# Side-chain replacements in a nanobody against a DUF6968 protein

The target is a DUF6968 domain-containing protein from Streptomycetaceae.

Target sequence: MPELGQVIARRELTSTAADGSTHPVVLEVGMPVQVPAEGGDWYCPCRISGRAGSVERVTAIWGVDSWQALLLALSLFPAELGYGRAPELSWNGGADLALWPDPARYGDDQSDEGGRQQTEARPD

Starting nanobody, numbered sequentially along the chain: QVQLQESGGGLVQAGGSLRLSCAVSGIVFSDYAYYWYRQAPGKQRELVAIIFESGATIYADSAKGRFTISRDNTKNTVYLQMDNLKPEDTAVYYCNARDQYGSYWGQGTQVTVSS

Computed backbone of the complex, before any changes:
């Protein structure tokens, strides 16, 4: 089992249960690790902790270099928790968990994360 | 003895579609994430898509909107549906199973997209 190692990024989300009680759900990304036996490929360890009904474990996300491994590890969280998959979760008091960098979120752009996930019609 | 066997490659005209399959044996299929990679001659291997144990997916920018990865745990098979193919999609496509200890690779299937 890969170890999480040094945590390089962390986010605490709030899970709200059916009875209204709240509990933390923690997202963690560890330092990418190069693996010579895998042709020099890298993995980036990551973990989701405290989510009800889930087995807590470190997940290794593989890439051809540390950049790709890290980028893909960051992509795990919106893939697992976005698109209505985790309606019990909130961040900073809101339903937008802000899990993926989107230049429009921090700048002047017309991106709309909430309305278009399933149609992904713009190949780049 | 672990085996990943890709199939479904071939020659197709631009704008066409192919469905790649990766039949998996010798491991507990549901315990793995599956990656599709591709590699053109003289280029580095590049990620196309990932499907995790949970069914969650990630796509490379070049594949978004055109390719769909899926898994069928009853058939121990991973699929890559490729639509609106372009000449730049020409490559050998590799299926790869990964867990916390390492990985297993298929032998690859050639996809050739003519203009």
């Amino acid at each position: 089992m890969p170890e999480l190692g040094q945590v390089i990024a962390r986010r605490e989300l709030t899970s709200t249960a059916a009875d209204g009680s709240t509990h933390p759900v923690v997202l963690e990304v560890g330092m990418p690790v190069q693996v010579p036996a895998e042709g020099g490929d890298w993995y980036c360890p990551c973990r989701i902790s405290g989510r009800a009904g889930s087995v807590e474990r470190v997940t290794a996300i593989w890439g051809v270099d540390s950049w790709q491994a890290l980028l893909l590890a960051l992509s795990l969280f919106p893939a697992e928790l976005g698109y209505g998959r985790a309606p019990e979760l909130s961040w900073n008091g809101g339903a937008d968990l802000a899990l993926w960098p989107d230049p429009a979120r921090y700048g002047d752009d017309q991106s709309d994360e909430g309305g278009r996930q399933q149609t992904e019609a713009r190949p780049d | 003895q672990v085996q990943l066997q890709e199939s479904g490659g071939g020659l197709v005209q631009a704008g066409g579609s192919l469905r790649l399959s990766c039949a998996v044996s010798g491991i507990v299929f549901s315990d793995y994430a599956y990656y599709w990679y591709r590699q053109a001659p003289g280029k580095q291997r590049e990620l196309v898509a990932i499907i995790f144990e949970s069914g969650a997916t990630i796509y490379a920018d070049s594949a978004k909107g055109r390719f769909t990865i899926s898994r069928d745990n009853t058939k121990n098979t991973v699929y890559l549906q490729m639509d609106n193919l372009k000449p730049e999609d020409t490559a050998v496509y590799y299926c790869n199973a990964r867990d916390q200890y390492g990985s297993y690779w298929g032998q690859g299937t050639q996809v050739t997209v003519s203009s």

All structures and binding outcomes here come from computation, not experiment.

## Phenylalanine 52 to tryptophan, serine 54 to asparagine, arginine 98 to threonine

In the nanobody's CDR2, Phe52 rests against target Ile61 and Leu76, and Ser54 hydrogen-bonds to target Glu80. In CDR3, Arg98 forms a salt bridge with target Asp41 and contacts Trp62.

Together, the replacements are predicted to be severely damaging. The mutant has no reliable placement, and with three contact residues changed, none can be singled out.

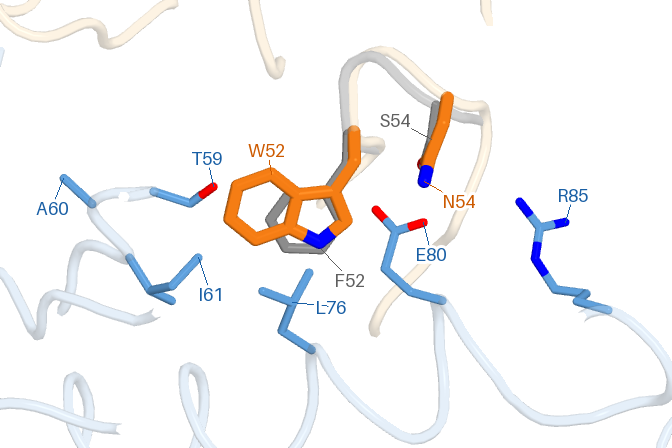
Replacements at 52 and 54, overlaid on the earlier pose near target Ile61, Leu76 and Glu80, with old side chains gray, new ones orange and target residues blue. In every panel, a dashed line is a polar contact in that particular model; the description keeps to bonds found in a majority of the models.

## Phenylalanine 52 to leucine, serine 54 to proline, tyrosine 101 to histidine

The same CDR2 pair changes along with CDR3's Tyr101, which touches target Met1 and hydrogen-bonds to its backbone.

This mutant ranks worse than the starting design. Its pose is uncertain; proline's inability to donate a hydrogen bond to target Glu80 is one possible cause.

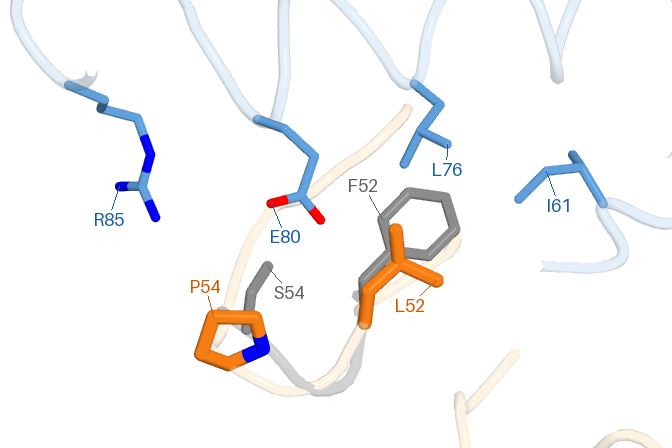
Leucine 52 and proline 54 with target Ile61, Leu76 and Glu80.

## Serine 54 to asparagine

Here the nanobody's hydrogen-bond partner for target Glu80 changes alone.

The replacement is expected to reduce affinity, and no dependable pose emerges. Asparagine can also donate hydrogen bonds, so serine's shorter reach may be what suits this site.

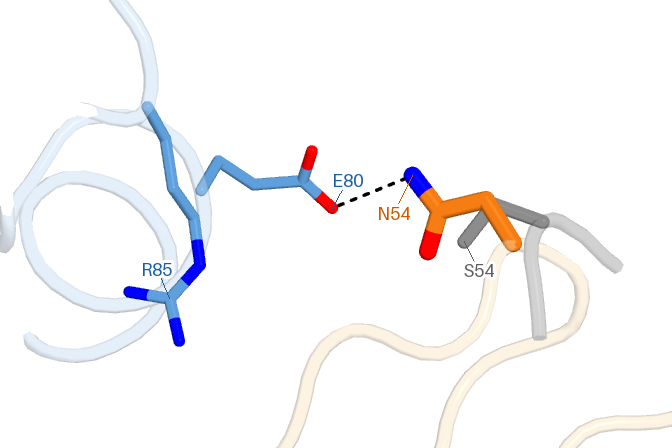
Asparagine 54 with target Glu80 and Arg85.

## Glycine 102 to alanine

Gly102 in CDR3 only grazes target Glu38 and Trp62.

Alanine is predicted to be tolerated, with no real gain. The pose shifts, but the added methyl finds no lasting partner. The starting design remains the current lead.

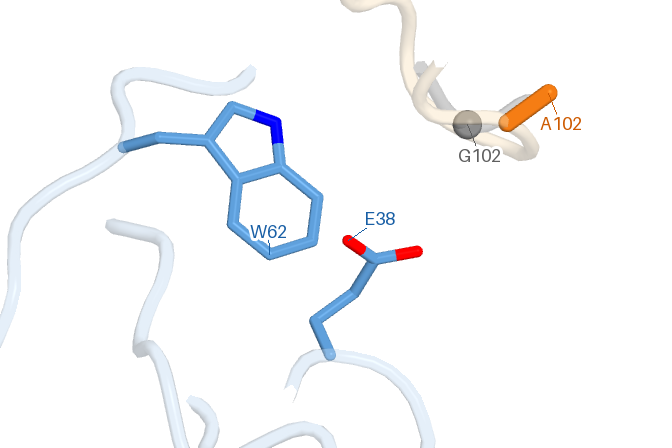
Alanine 102 with target Glu38 and Trp62.

## Tyrosine 35 to aspartate

Tyr35 in CDR1 lies against target Trp62 and hydrogen-bonds to its backbone.

The modelled interface deteriorates sharply, leaving no credible pose. Short, charged aspartate probably cannot supply either the ring contact or the hydrogen bond.

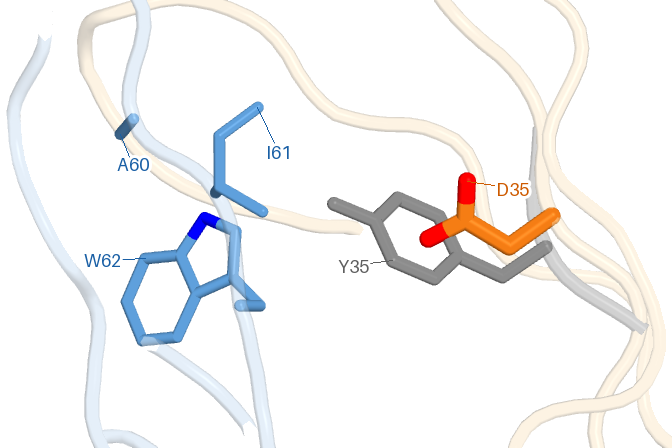
Aspartate 35 with target Ala60, Ile61 and Trp62.

## Arginine 98 to glycine, glutamine 100 to tryptophan, glycine 102 to tyrosine

All three sit in CDR3. Arg98 engages target Asp41 and Trp62, Gln100 contacts target Met1 and Pro2, and Gly102 makes only glancing contact.

The combination is predicted to be advantageous and becomes the current lead. In a shifted pose, Trp100 lies against target Pro2, Gly98 brushes Trp62, and Tyr102 skims Val35 and Trp62. Framework Tyr37 gains contact with target Val64 and Gln68, including a hydrogen bond to the latter.

Both salt bridges to target Asp41, from nanobody Arg98 and Arg45, disappear, as does Ser103's hydrogen bond to target Glu38. New packing may outweigh these losses, although no single replacement can take the credit.

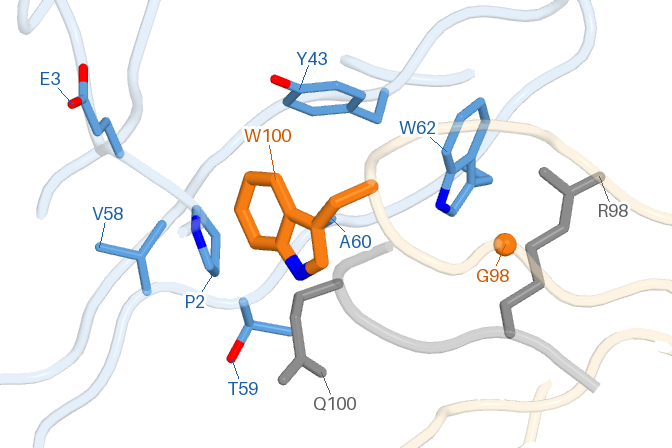
Tryptophan 100 and glycine 98 with target Pro2, Tyr43, Val58 and Trp62.

## Aspartate 99 to asparagine

CDR3's Asp99 has only marginal contact with target Trp62.

Despite the similar shape, this mutant ranks far worse than the current lead and cannot be placed reliably. The contacts do not explain why; the charge might help organize the loop.

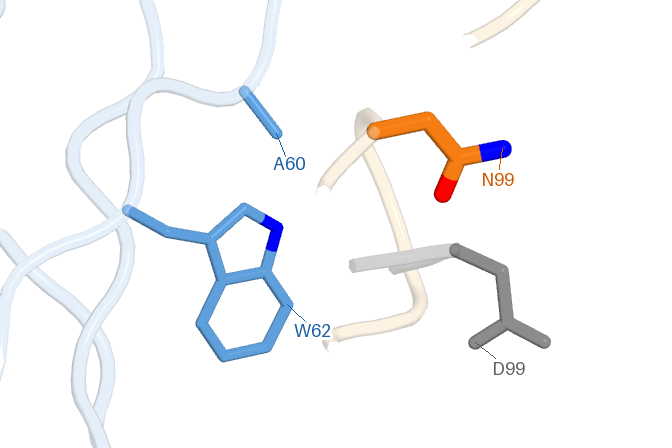
Asparagine 99, overlaid on the earlier pose, with target Ala60 and Trp62.

## Serine 54 to isoleucine

In the current lead, Ser54 still hydrogen-bonds to target Glu80.

Isoleucine is expected to reduce affinity greatly. It presses against Glu80 without a hydrogen bond, and nanobody Ala56 loses its own contact with that residue. A branched hydrocarbon is probably a poor neighbour for the carboxylate.

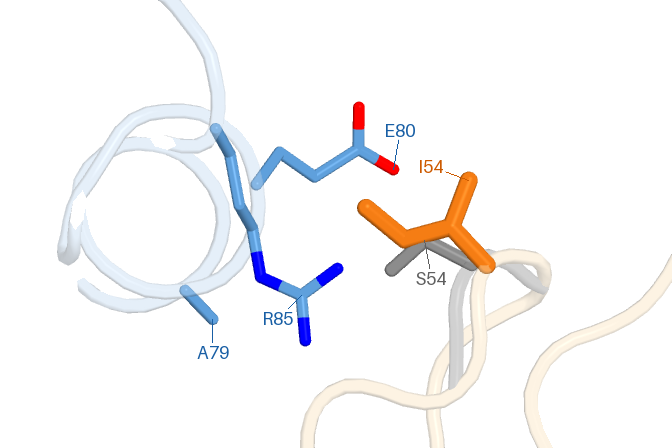
Isoleucine 54 near target Ala79 and Glu80, with the old binder overlaid on the new pose.

## Glycine 98 to tyrosine

The current lead's Gly98 just reaches target Trp62.

The modelled interface deteriorates badly. Tyr98 does contact Trp62 and hydrogen-bond to target Asp41, and nanobody Arg45 regains its salt bridge. However, the pose moves and framework Tyr37 loses its hold on target Val64 and Gln68. A side chain can apparently make attractive local contacts while displacing more useful ones.

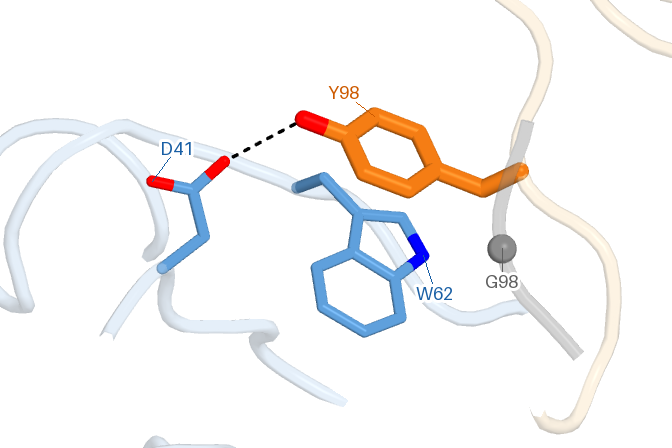
Tyrosine 98 with target Asp41 and Trp62.

## Isoleucine 58 to phenylalanine

Ile58 in CDR2 sits against Ser75 and Ala79 on a target helix.

Phenylalanine is predicted to be tolerated, ranking about level with the current lead, which keeps isoleucine. The ring contacts target Leu72 and Ser75, seemingly trading one hydrophobic contact for a comparable one.

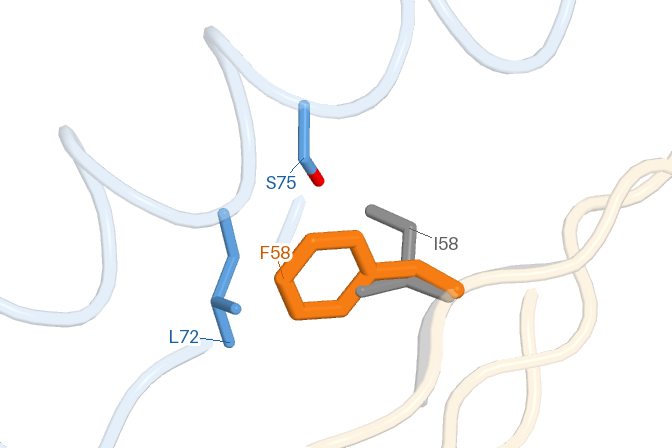
Phenylalanine 58 near target Leu72 and Ser75, with the old binder overlaid on the new pose.

## Aspartate 31 to serine, phenylalanine 52 to isoleucine, aspartate 99 to tyrosine

CDR1's Asp31 grazes target Arg57, Phe52 covers target Ile61, Leu76 and Ala79, and Asp99 brushes target Trp62.

This set ranks far worse. In an altered pose, Ser31 has no steady partner, Ile52 meets target Leu76 and Glu80, and Tyr99 meets Pro2. Nanobody Trp100 and Tyr101 gain contacts, but Tyr37 stops packing against target Gln68, Ile58 leaves Ala79, and Ser103 loses a hydrogen bond to Asp41. Removing Asp99 may contribute, given the earlier asparagine result.

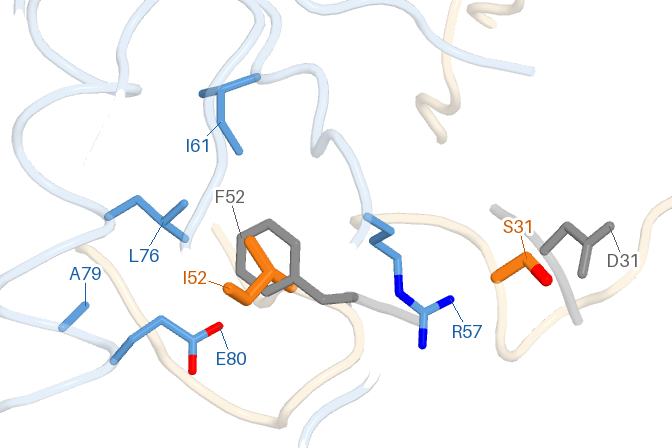
Isoleucine 52 and serine 31 with target Arg57, Ile61, Leu76 and Glu80.

## Glycine 98 to tryptophan

The largest side chain replaces the nanobody glycine that skims target Trp62.

It is predicted to be highly damaging, and no trustworthy pose results. As with tyrosine, the current lead's arrangement seems to lack room for a ring here.

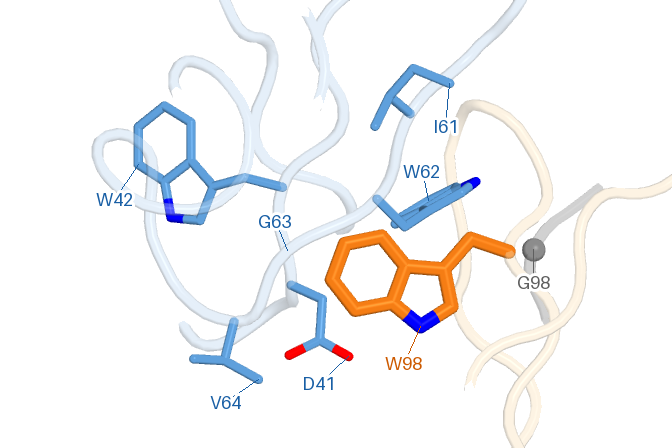
Tryptophan 98, overlaid on the earlier pose, with target Asp41, Trp62 and Val64.

## Tyrosine 35 to histidine, threonine 57 to tyrosine, glycine 98 to proline

Tyr35 packs and hydrogen-bonds at target Trp62, which Gly98 touches lightly. CDR2's Thr57 grazes target Ala79.

A large drop in affinity is expected, and the pose is unresolved. Histidine's shorter reach or proline's rigid backbone could disturb the Trp62 site, but the effects cannot be separated.

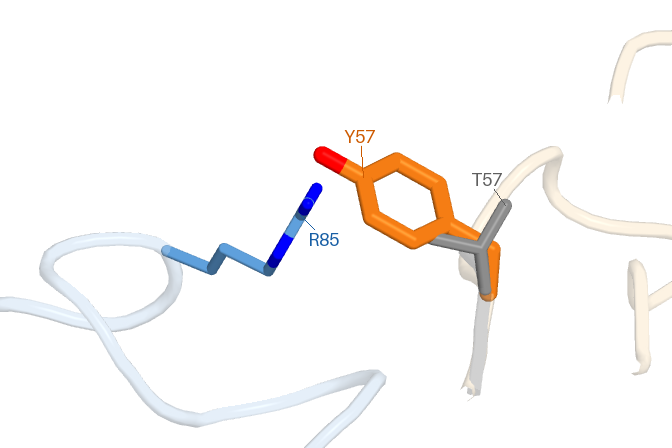
Tyrosine 57, overlaid on the earlier pose, with target Arg85.

## Tyrosine 35 to phenylalanine, aspartate 99 to valine, tyrosine 101 to methionine

Nanobody Tyr35 and Tyr101 hydrogen-bond to the target backbone at Trp62 and Met1 respectively, while Asp99 lies at the edge of Trp62.

The mutant ranks much worse, with no convincing placement. Phenylalanine keeps the ring at 35 but lacks the hydroxyl. That may matter, though losing Asp99 could be enough by itself.

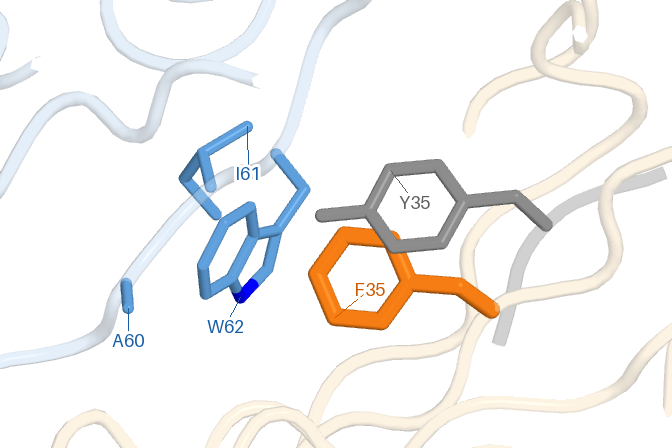
Phenylalanine 35 with target Ala60, Ile61 and Trp62.

## Aspartate 31 to proline, glycine 98 to proline, tyrosine 102 to aspartate

These nanobody residues all make faint contacts: Asp31 with target Arg57, Gly98 with Trp62, and Tyr102 with Val35 and Trp62.

The modelled interface deteriorates severely and the pose becomes unreliable. Such light contacts explain little, but two prolines could distort the loops, and aspartate brings charge near nonpolar groups.

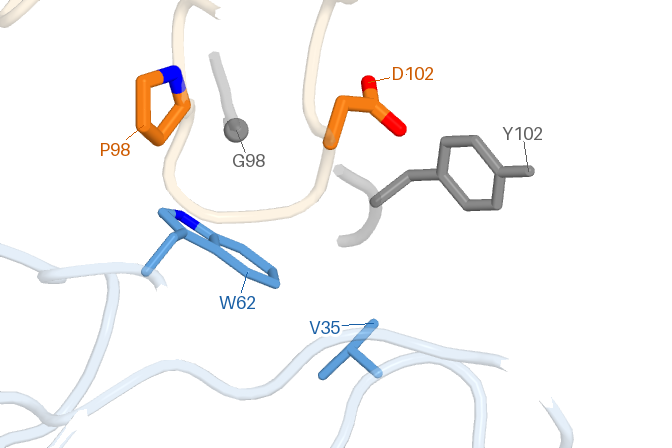
Proline 98 and aspartate 102 with target Val35 and Trp62.

## Phenylalanine 52 to asparagine

The ring of nanobody Phe52 spans target Ile61, Leu76 and Ala79.

Asparagine is expected to enhance affinity, and this mutant becomes the current lead. Of those three contacts, Asn52 keeps only Leu76. As the pose shifts, nanobody Glu53 gains contact with target Thr59 and Ile58 moves from target Ala79 to Leu76, while Tyr37 gives up its packing against target Gln68. The smaller side chain may let its neighbours settle more favorably.

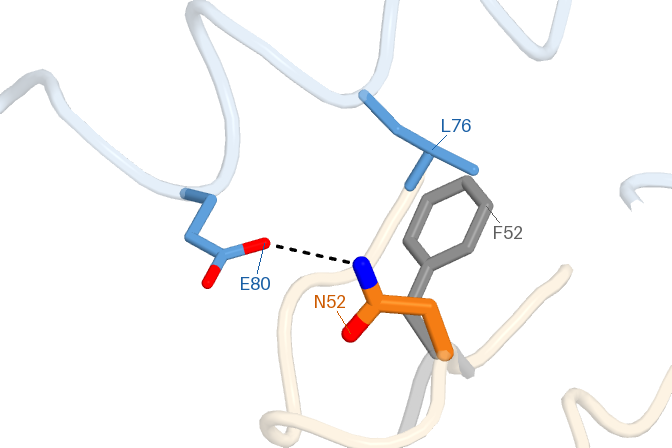
Asparagine 52 near target Leu76 and Glu80, with the old binder overlaid on the new pose.

## Asparagine 52 to tyrosine, alanine 56 to serine, glycine 98 to arginine

In CDR2, Asn52 contacts target Leu76 and Ala56 sits against target Ala79 and Glu80. The backbone of Gly98 now hydrogen-bonds to target Trp62.

These replacements are predicted to be very damaging, with no dependable pose. Restoring bulk at 52 and 98 plausibly undoes the improved fit, though serine's share is unknown.

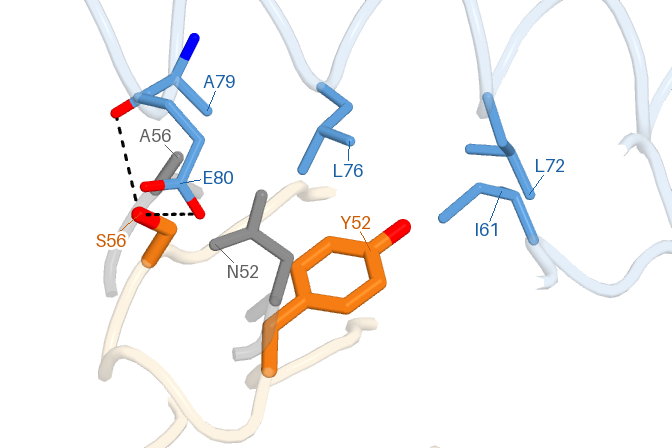
Serine 56 and tyrosine 52 with target Leu76, Ala79 and Glu80.

## The final design and what this target favors

The best design carries phenylalanine 52 to asparagine, arginine 98 to glycine, glutamine 100 to tryptophan and glycine 102 to tyrosine. It ranks far better than the start, and its predicted interface is confident.

Final sequence: QVQLQESGGGLVQAGGSLRLSCAVSGIVFSDYAYYWYRQAPGKQRELVAIINESGATIYADSAKGRFTISRDNTKNTVYLQMDNLKPEDTAVYYCNAGDWYYSYWGQGTQVTVSS

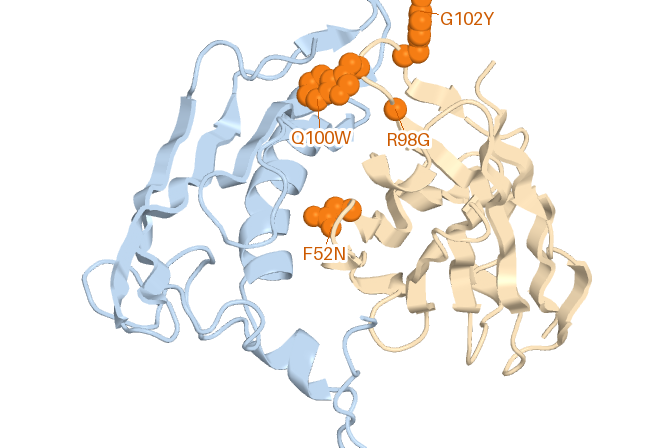
The final complex, with the target pale blue, the binder pale orange and side chains that differ from the start as orange spheres.

Around target Trp62, the predictions favor tyrosine at nanobody position 35, glycine at 98 and aspartate at 99, with the last two hydrogen-bonding through their backbones. Trp100 spreads over target Pro2, Tyr43, Pro45 and residues 58 to 60, suggesting a site for a large aromatic, although it is never tested alone. Nanobody Ser103 and Trp105 hydrogen-bond to target Asp41, and Tyr37 to Gln68.

Along the target's helical surface from Leu72 to Glu80, the predictions favor asparagine over phenylalanine at nanobody position 52, serine at 54 to bond with Glu80, and hydrophobic residues at 47, 56 and 58, where the last accepts isoleucine or phenylalanine.

They argue against replacing the nanobody's Tyr35, Ser54 or Asp99, and against filling position 98 with a bulky ring, even when that restores a salt bridge to target Asp41.